# A nanobody against YoeB, swap by swap

A glutamine in one of the target's loops sat at the heart of this site, with much of the nanobody's CDR2 gathered around it. The target was YoeB, a putative mRNA interferase from the Bacteroidota/Chlorobiota group. Every structure here was computed, and every verdict on binding is a prediction drawn from a modelled interface, with nothing measured.

The target sequence: MRLVRLDPDAVRDLAWWKGRHPQSVHKVVDLIDSIQHRPFDGPGNPEPLIGQLKGLWSRRIDDTHWLVYDVTADGIRVLACRYKLDEG

The starting nanobody, a VHH of 126 residues: QVQLVESGGGPVEAGGSLRLSCAASGRTDDIYFMAWFRQAPGKEREFLSVLSRLVTSASIADSVKGRFTMSRDPAKITVYLQMNGLKPEDTAVYYCAAASELSPRSDSRPSAYDDWGQGTQVTVSS

Computed backbone of the complex, before any changes:
Amino acid sequence: MRLVRLDPDAVRDLAWWKGRHPQSVHKVVDLIDSIQHRPFDGPGNPEPLIGQLKGLWSRRIDDTHWLVYDVTADGIRVLACRYKLDEG
Amino acid sequence: QVQLVESGGGPVEAGGSLRLSCAASGRTDDIYFMAWFRQAPGKEREFLSVLSRLVTSASIADSVKGRFTMSRDPAKITVYLQMNGLKPEDTAVYYCAAASELSPRSDSRPSAYDDWGQGTQVTVSS
């Protein structure tokens, strides 16, 4: 089982979800659990990011928010879980 | 909306240095990327550097790597462009840009950015 570390921004994002839409915290936890077992496959349409964020990965939380994470030798680093991507 | 105000431009002699600043105001919590571009007379806008809220190291265009660096004030939404070893070909209007959403496929194209400053002139004399 891979260890999971939440960056300060990701902790702040979770607190935001808890205050605004607590059911989305459950979705974020489910995505993190999936990432622990299968970092590059599974729910939330995992995609590698490019450009400035090259080397990081995303999973969809809902229509407008994504979880951004890194797979390191030490485990999983969650950088954000309120991040918005422009898909258009 | 985000408002961006550049400062620090002006005349400088070749070999000199300038530090540009861009202060953001408005809906700054939604900014994920801030970038520097420039536009020389008769040319298209050129990407120089970008810094995401999520990372600490800026991406710098190859054309200015080693001479230009980008940084951010952690206490507020202000980014800087430190320009060293300036040359006459660096003469341009320098622009700050911000994006609240960004396609993962392109962060170096002007069309990726929602908000722009009005620009600051840098003129490098020989």
């Amino acid at each position: 089982m891979r260890l999971v570390r939440l960056d300060p921004d990701a902790v702040r994002d979770l607190a935001w979800w808890k205050g605004r839409h607590p059911q989305s915290v459950h979705k974020v936890v489910d995505l993190i659990d999936s990432i622990q077992h299968r970092p590059f496959d599974g729910p939330g349409n995992p995609e590698p990011l490019i450009g400035q964020l090259k080397g990081l990965w995303s999973r969809r939380i809902d229509d407008t928010h994504w979880l951004v994470y890194d797979v390191t030798a030490d485990g999983i680093r969650v950088l954000a879980c309120r991040y918005k991507l422009d898909e258009g | 909306q985000v408002q961006l105000v550049e400062s620090g431009g002006g005349p400088v002699e070749a070999g000199g240095s300038l530090r540009l600043s861009c202060a953001a105001s408005g809906r700054t919590d939604d900014i994920y990327f801030m970038a520097w571009f420039r536009q020389a007379p008769g040319k298209e806008r050129e990407f120089l550097s970008v810094l995401s809220r999520l990372v600490t190291s800026a991406s710098i265009a190859d054309s200015v790597k080693g001479r230009f660096t980008m940084s951010r004030d952690p206490a507020k939404i202000t980014v800087y462009l430190q320009m060293n070893g300036l040359k006459p070909e660096d003469t341009a209007v320098y622009y700050c840009a911000a994006a609240s959403e960004l396609s993962p496929r392109s962060d170096s194209r002007p069309s990726a950015y929602d908000d722009w400053g009005q620009g600051t002139q840098v003129t490098v004399s020989s």

Numbering is sequential along each chain and follows no antibody scheme. That glutamine was the target's Q52. Nearby, the binder's L54 lay against a largely hydrophobic patch that included target V68, L79, A80 and Y83, while CDR1 met target R82 and Y83. In each round, a script made swaps in the best design so far, which we call the parent sequence.

## Round 1: V55M/S59N/D107T

With V55M/S59N/D107T, predicted affinity decreased. All three original residues had engaged target Q52: the valine by packing, the serine and aspartate by hydrogen bonds. The variant could not be placed reliably, so we cannot tell which swap mattered, and the starting design remained the parent sequence.

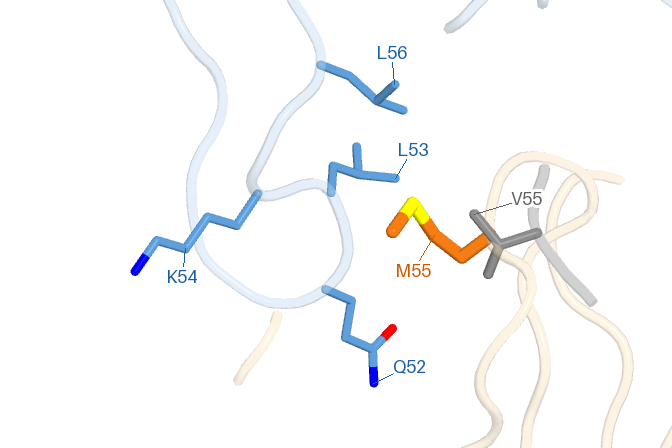
V55M beside target Q52, L53, K54 and L56, with the old side chain gray, the new one orange and target residues blue. Here and below, any dashes link polar atoms that lie close in one sampled model; some don't hold up in repeat predictions, and the text doesn't count them.

## Round 2: S52N/S57T/R109L

The S52N/S57T/R109L variant was predicted to bind more tightly and became the parent sequence. In CDR2, the new asparagine kept the serine's backbone hydrogen bond and packing with target Q52, and added packing on target L53 and a hydrogen bond to target Y83. T57 gave up its predecessor's backbone bond to Q52, and position 109 had no lasting contact either way.

Elsewhere, binder V50 took over from L51 in bonding to Q52, framework K76 formed a salt bridge with target D9, and binder F33 lost some packing. The amide's extra reach is a plausible explanation, but this round alone could not apportion credit.

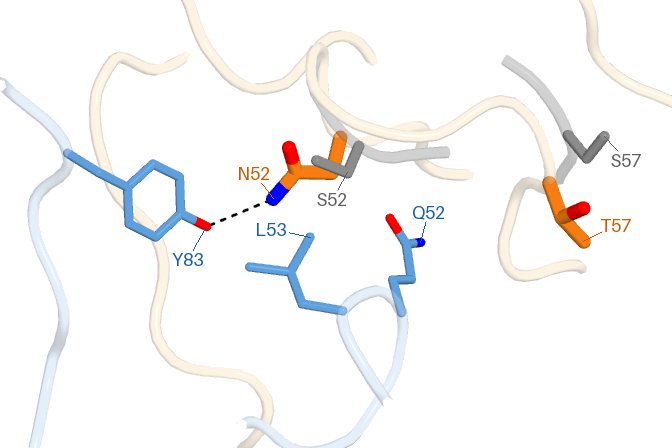
S52N and S57T with target Q52, L53 and Y83.

## Round 3: R53Q/T57Y/S59Y

R53Q/T57Y/S59Y brought a large decrease in predicted affinity. Binder R53 had formed a salt bridge with target D9, whereas glutamine found no stable partner. Both tyrosines packed on target Q52 and its neighbours, but the binder shifted, and its V50 and N52 lost their backbone bonds to Q52. More contact was apparently poor compensation for the original arrangement.

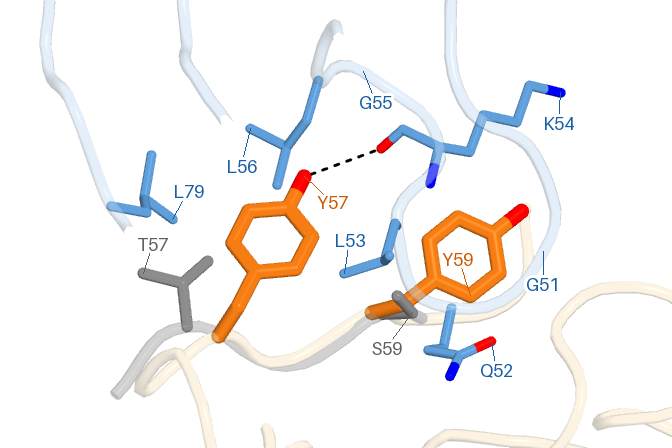
T57Y and S59Y along target G51 to L56 and L79, with the old binder laid onto the new pose.

## Round 4: V55G

After V55G, the nanobody was predicted to bind much more weakly. Valine had rested on target Q52, and glycine made no lasting contact. The binder moved, gaining CDR1 contacts with target W16 and R82 but losing backbone bonds to Q52 and the R53 bridge to target D9. Valine probably both filled space and steadied CDR2.

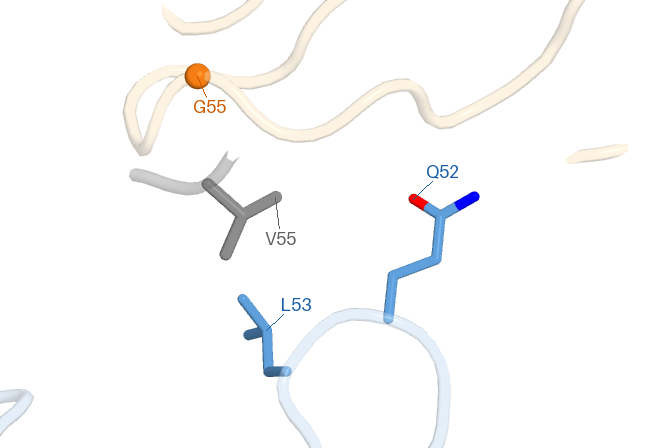
V55G next to target Q52 and L53.

## Round 5: Y32F

Predicted affinity fell sharply with Y32F. This CDR1 swap removed only a hydroxyl, and the phenylalanine packed on target Y83 just as the tyrosine had. The contacts do not explain the loss.

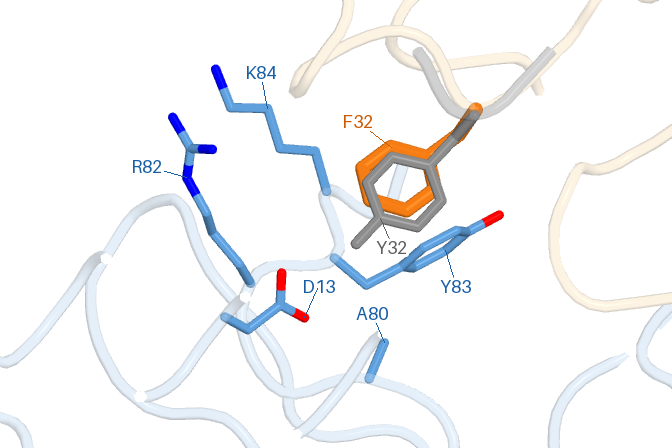
Y32F among target D13, A80, R82, Y83 and K84.

## Round 6: R53L

R53L was predicted to bind far more weakly, and no dependable pose emerged. The binder's arginine had paired with target D9 while lying close to the like-charged target R12. Leucine could neither repel R12 nor pair with D9, which suggests that the salt bridge outweighed the repulsion.

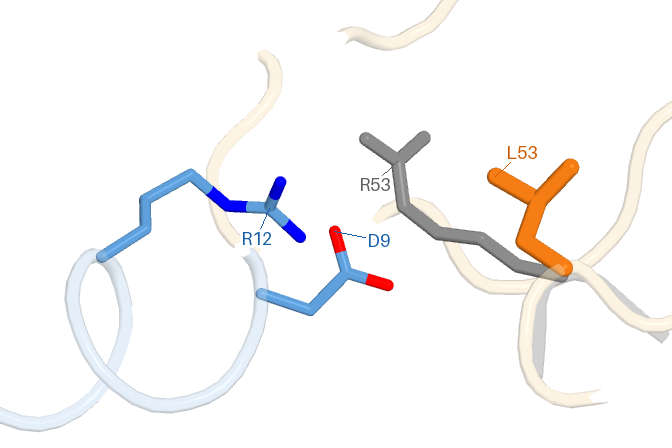
R53L opposite target D9 and R12.

## Round 7: Y32M/R53M/S103D

For Y32M/R53M/S103D, predicted affinity dropped steeply, and the placement was too uncertain to read. The swaps removed the ring that lay on target Y83, removed a charged partner of target D9, and put an acid where CDR3's serine had touched target D86. Any of these could have contributed.

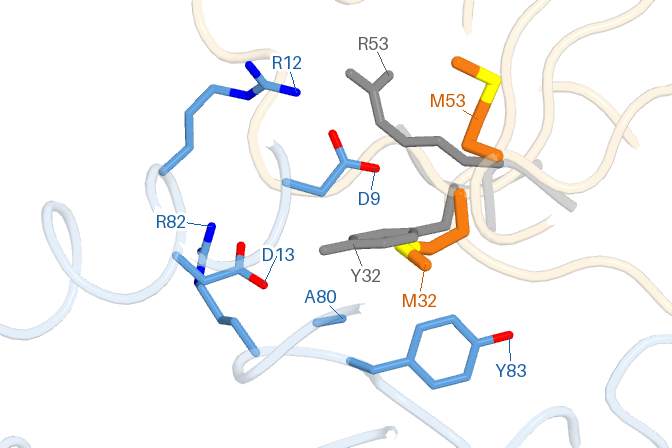
Y32M and R53M with target D9, R12, D13, A80, R82 and Y83.

## Round 8: N52R

N52R decreased predicted affinity. The arginine still hydrogen-bonded to target Y83 and reached on to the backbone of target K84, but it lost the asparagine's hold on target Q52 and L53. As the binder shifted, its V50 and S59 also let go of Q52. The side chain seems to have been too long to serve both sides of this spot.

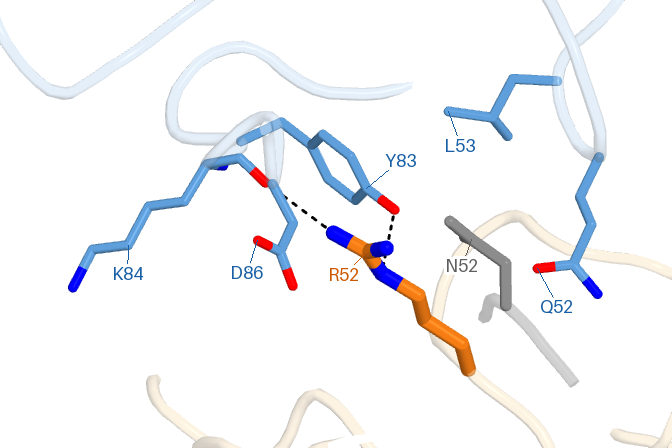
N52R with target Q52, L53, Y83, K84 and D86.

## Round 9: V50L

The V50L nanobody was predicted to bind more weakly. Leucine preserved the backbone hydrogen bond to target Q52, yet the salt bridge between binder K76 and target D9 disappeared. The larger side chain may have nudged the binder slightly, though the local contacts offer no explanation.

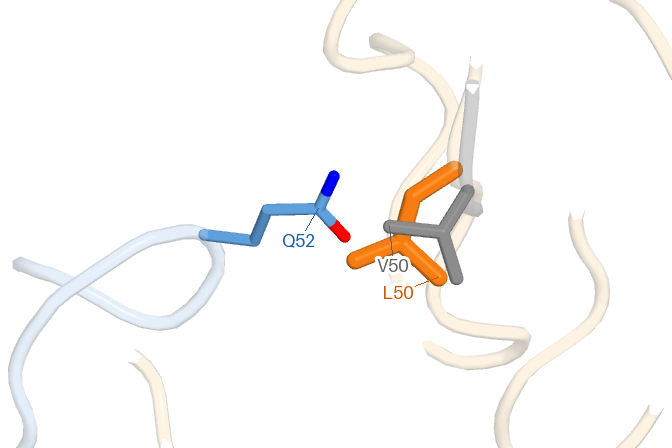
V50L beside target Q52.

## Round 10: D30H/Y32F/L54F

A steep fall in predicted affinity followed D30H/Y32F/L54F, with no trustworthy pose. Binder D30 had formed a salt bridge with target R82, Y32 had lain on target Y83, and L54 had filled the hydrophobic patch. Since Y32F was already costly alone, we learn little about the other two swaps.

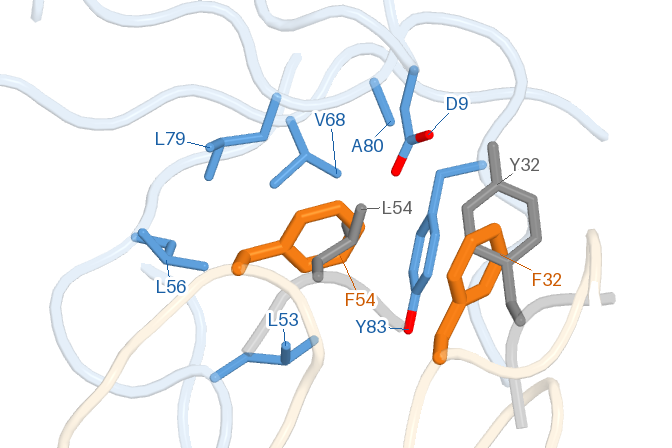
L54F and Y32F with target D9, L53, L56, V68, L79, A80 and Y83.

## Round 11: Y32E

With Y32E, the binder was predicted to bind much more weakly and had no convincing position on the target. Glutamate offers no flat ring to lay against target Y83, and its charge may be costly to bury there.

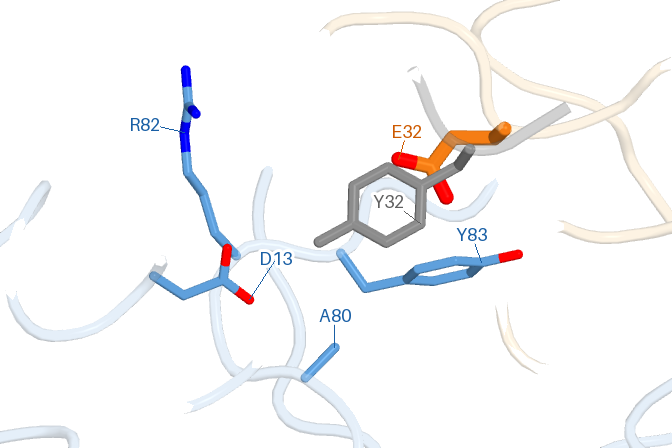
Y32E near target D13, A80, R82 and Y83.

## Round 12: Y32W

Y32W increased predicted affinity, and this variant became the parent sequence. Where tyrosine had packed only on target Y83, tryptophan spread across target A80, R82 and Y83. Binder D29 also gained a salt bridge with R82. The broader indole probably covered this surface better, and as the only swap it earns the credit.

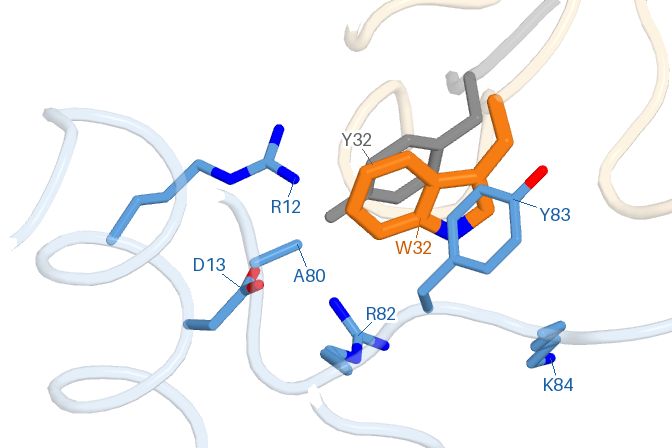
Y32W among target R12, D13, A80, R82, Y83 and K84.

## Round 13: T28N/N52Q/S59R

Predicted affinity decreased greatly with T28N/N52Q/S59R, and the complex could not be modelled with confidence. Binder T28 had only grazed target R12, but binder N52 and S59 had both bonded to target Q52. Lengthening those two side chains may have crowded the site, although neither swap was isolated.

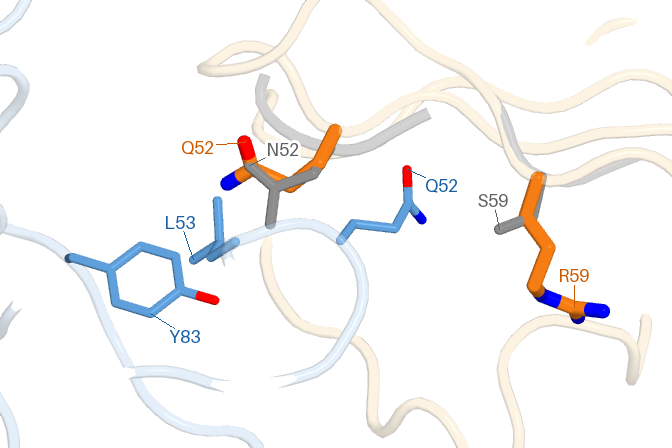
N52Q and S59R with target Q52, L53 and Y83.

## Round 14: D29P/S100Y/L102W

D29P/S100Y/L102W was predicted to bind far more weakly, again without a reliable pose. Proline removed the acid that had paired with target R82. In CDR3, bulky aromatics replaced residues that had just brushed target K84 and D86. Lost charge, a stiffened CDR1 and crowding are all possible causes.

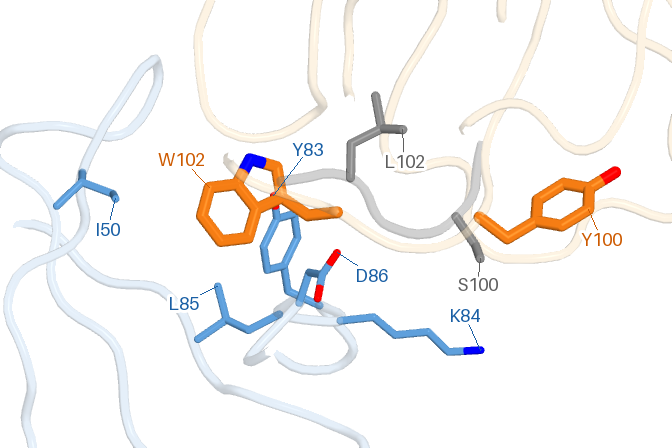
L102W and S100Y near target I50 and Y83 to D86, with the variant laid onto the earlier design's pose.

## Round 15: L54I

L54I produced a large drop in predicted affinity and left the pose unresolved. The binder's leucine had nestled against target V68, L79, A80 and Y83. Isoleucine is equally large and similarly hydrophobic but branches nearer the backbone, so shape was probably what mattered.

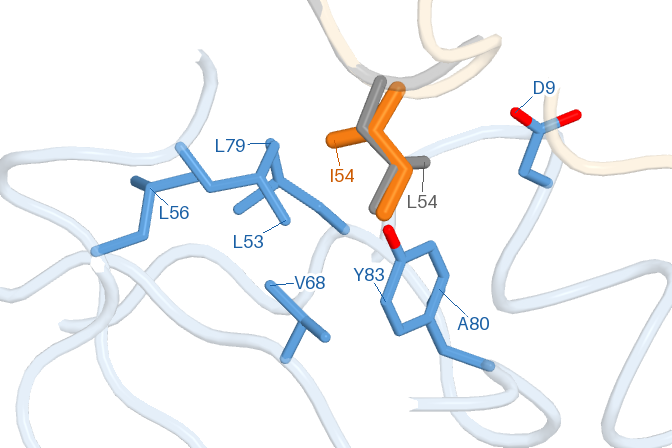
L54I facing target D9, L53, L56, V68, L79, A80 and Y83.

## Round 16: N52S

Restoring the original serine with N52S made predicted affinity fall sharply. Serine kept the contacts with target Q52 but reached neither target L53 nor Y83. Binder F33 regained packing on Y83, while D29 and W32 lost their hold on target R82. This single swap supports the idea that asparagine drove the gain in round 2, although the binder now carried W32.

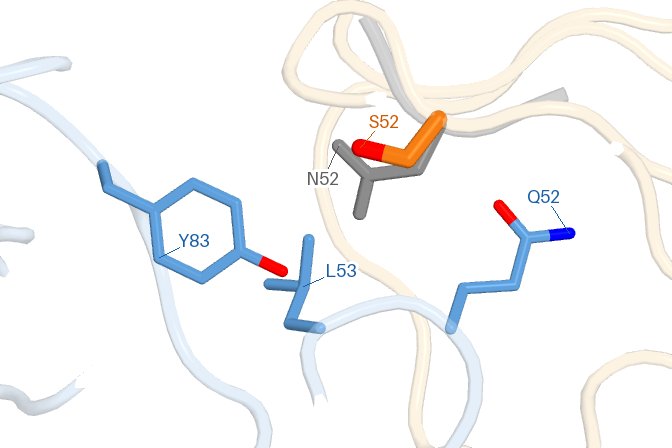
N52S with target Q52, L53 and Y83.

## Round 17: W32Y/N52S/V55A

The W32Y/N52S/V55A variant was predicted to bind much more weakly. Tyrosine hydrogen-bonded to target D13 and packed on Y83, but no longer covered A80 or R82. Serine kept only a backbone bond to target Q52, on which alanine still packed. The two reversions could account for the loss, leaving the effect of V55A unknown.

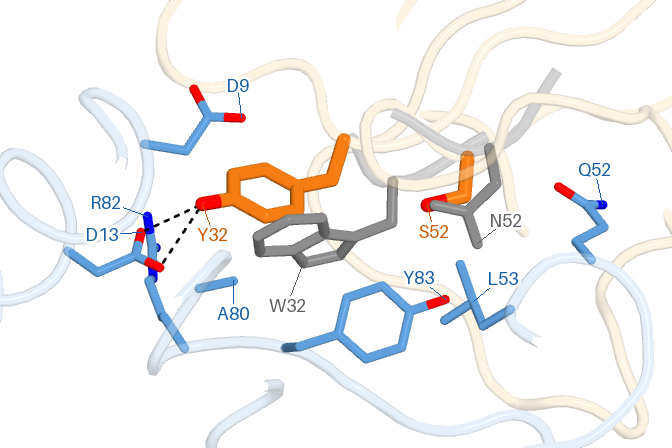
W32Y and N52S with target D9, D13, Q52, L53, A80, R82 and Y83.

## Round 18: R53M

R53M lowered predicted affinity greatly, and no credible pose was found. The binder's arginine had both packed against target D9 and formed a salt bridge with it. Methionine offers a long, flexible chain without the charge, so, as with leucine, the missing charge is the likely cause.

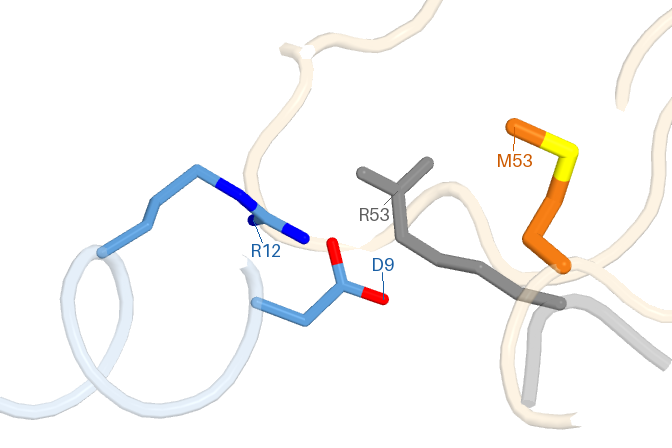
R53M opposite target D9 and R12.

## Round 19: W32D

With W32D, predicted affinity decreased by a wide margin. Aspartate still touched target Y83 but left the A80 and R82 contacts behind, and binder D29 lost its bridge to R82. As with glutamate, an acid seemed a poor substitute for a broad ring, even near a target arginine.

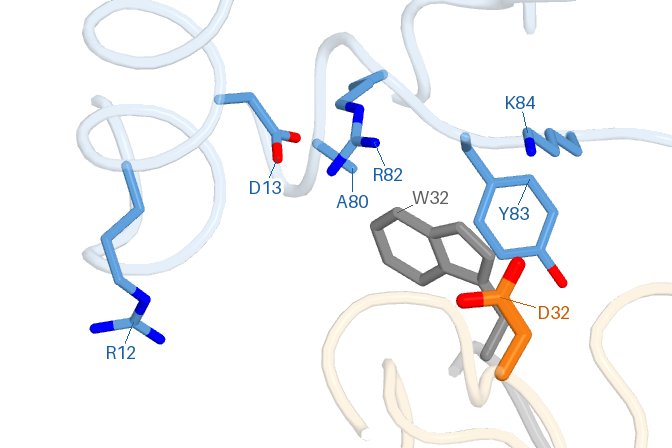
W32D among target R12, D13, A80, R82, Y83 and K84.

## What this target wants from a binder

The best design came from round 12 and carried Y32W/S52N/S57T/R109L. It was predicted to bind far more tightly than the start, with moderate confidence in its modelled interface.

The final sequence: QVQLVESGGGPVEAGGSLRLSCAASGRTDDIWFMAWFRQAPGKEREFLSVLNRLVTTASIADSVKGRFTMSRDPAKITVYLQMNGLKPEDTAVYYCAAASELSPRSDSLPSAYDDWGQGTQVTVSS

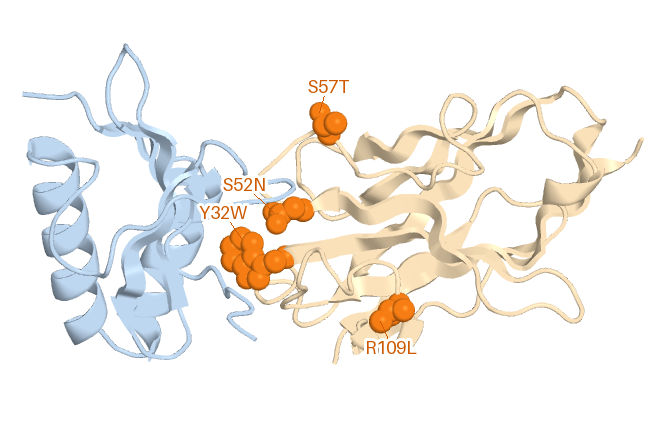
The whole final complex, with the target pale blue, the binder pale orange and side chains that differ from the start as orange spheres.

The predictions favor a closely fitted CDR2. Binder position 52 preferred asparagine, which linked target Q52, L53 and Y83 where serine fell short and arginine overreached. Position 53 preferred arginine to pair with target D9, and position 54 preferred leucine on the patch of target V68, L79, A80 and Y83. Valines at binder positions 50 and 55 helped hold target Q52, as did S59, though that serine was never changed alone.

In CDR1, the predictions favor tryptophan at position 32, spread over target A80, R82 and Y83. Binder D29 and D30 paired with target R82, and K76 with target D9, but these were not tested singly. The same goes for CDR3's packing on target I50, K84 and D86, and for the contributions of binder T57 and L109.

The binder swaps to avoid, on these predictions, are acids or phenylalanine at 32, uncharged residues at 53, glycine at 55, and added bulk that displaces CDR2 from target Q52. Even modest swaps such as L54I and V50L lowered predicted affinity, so this site appears to ask for the exact shape of a side chain as well as its chemistry.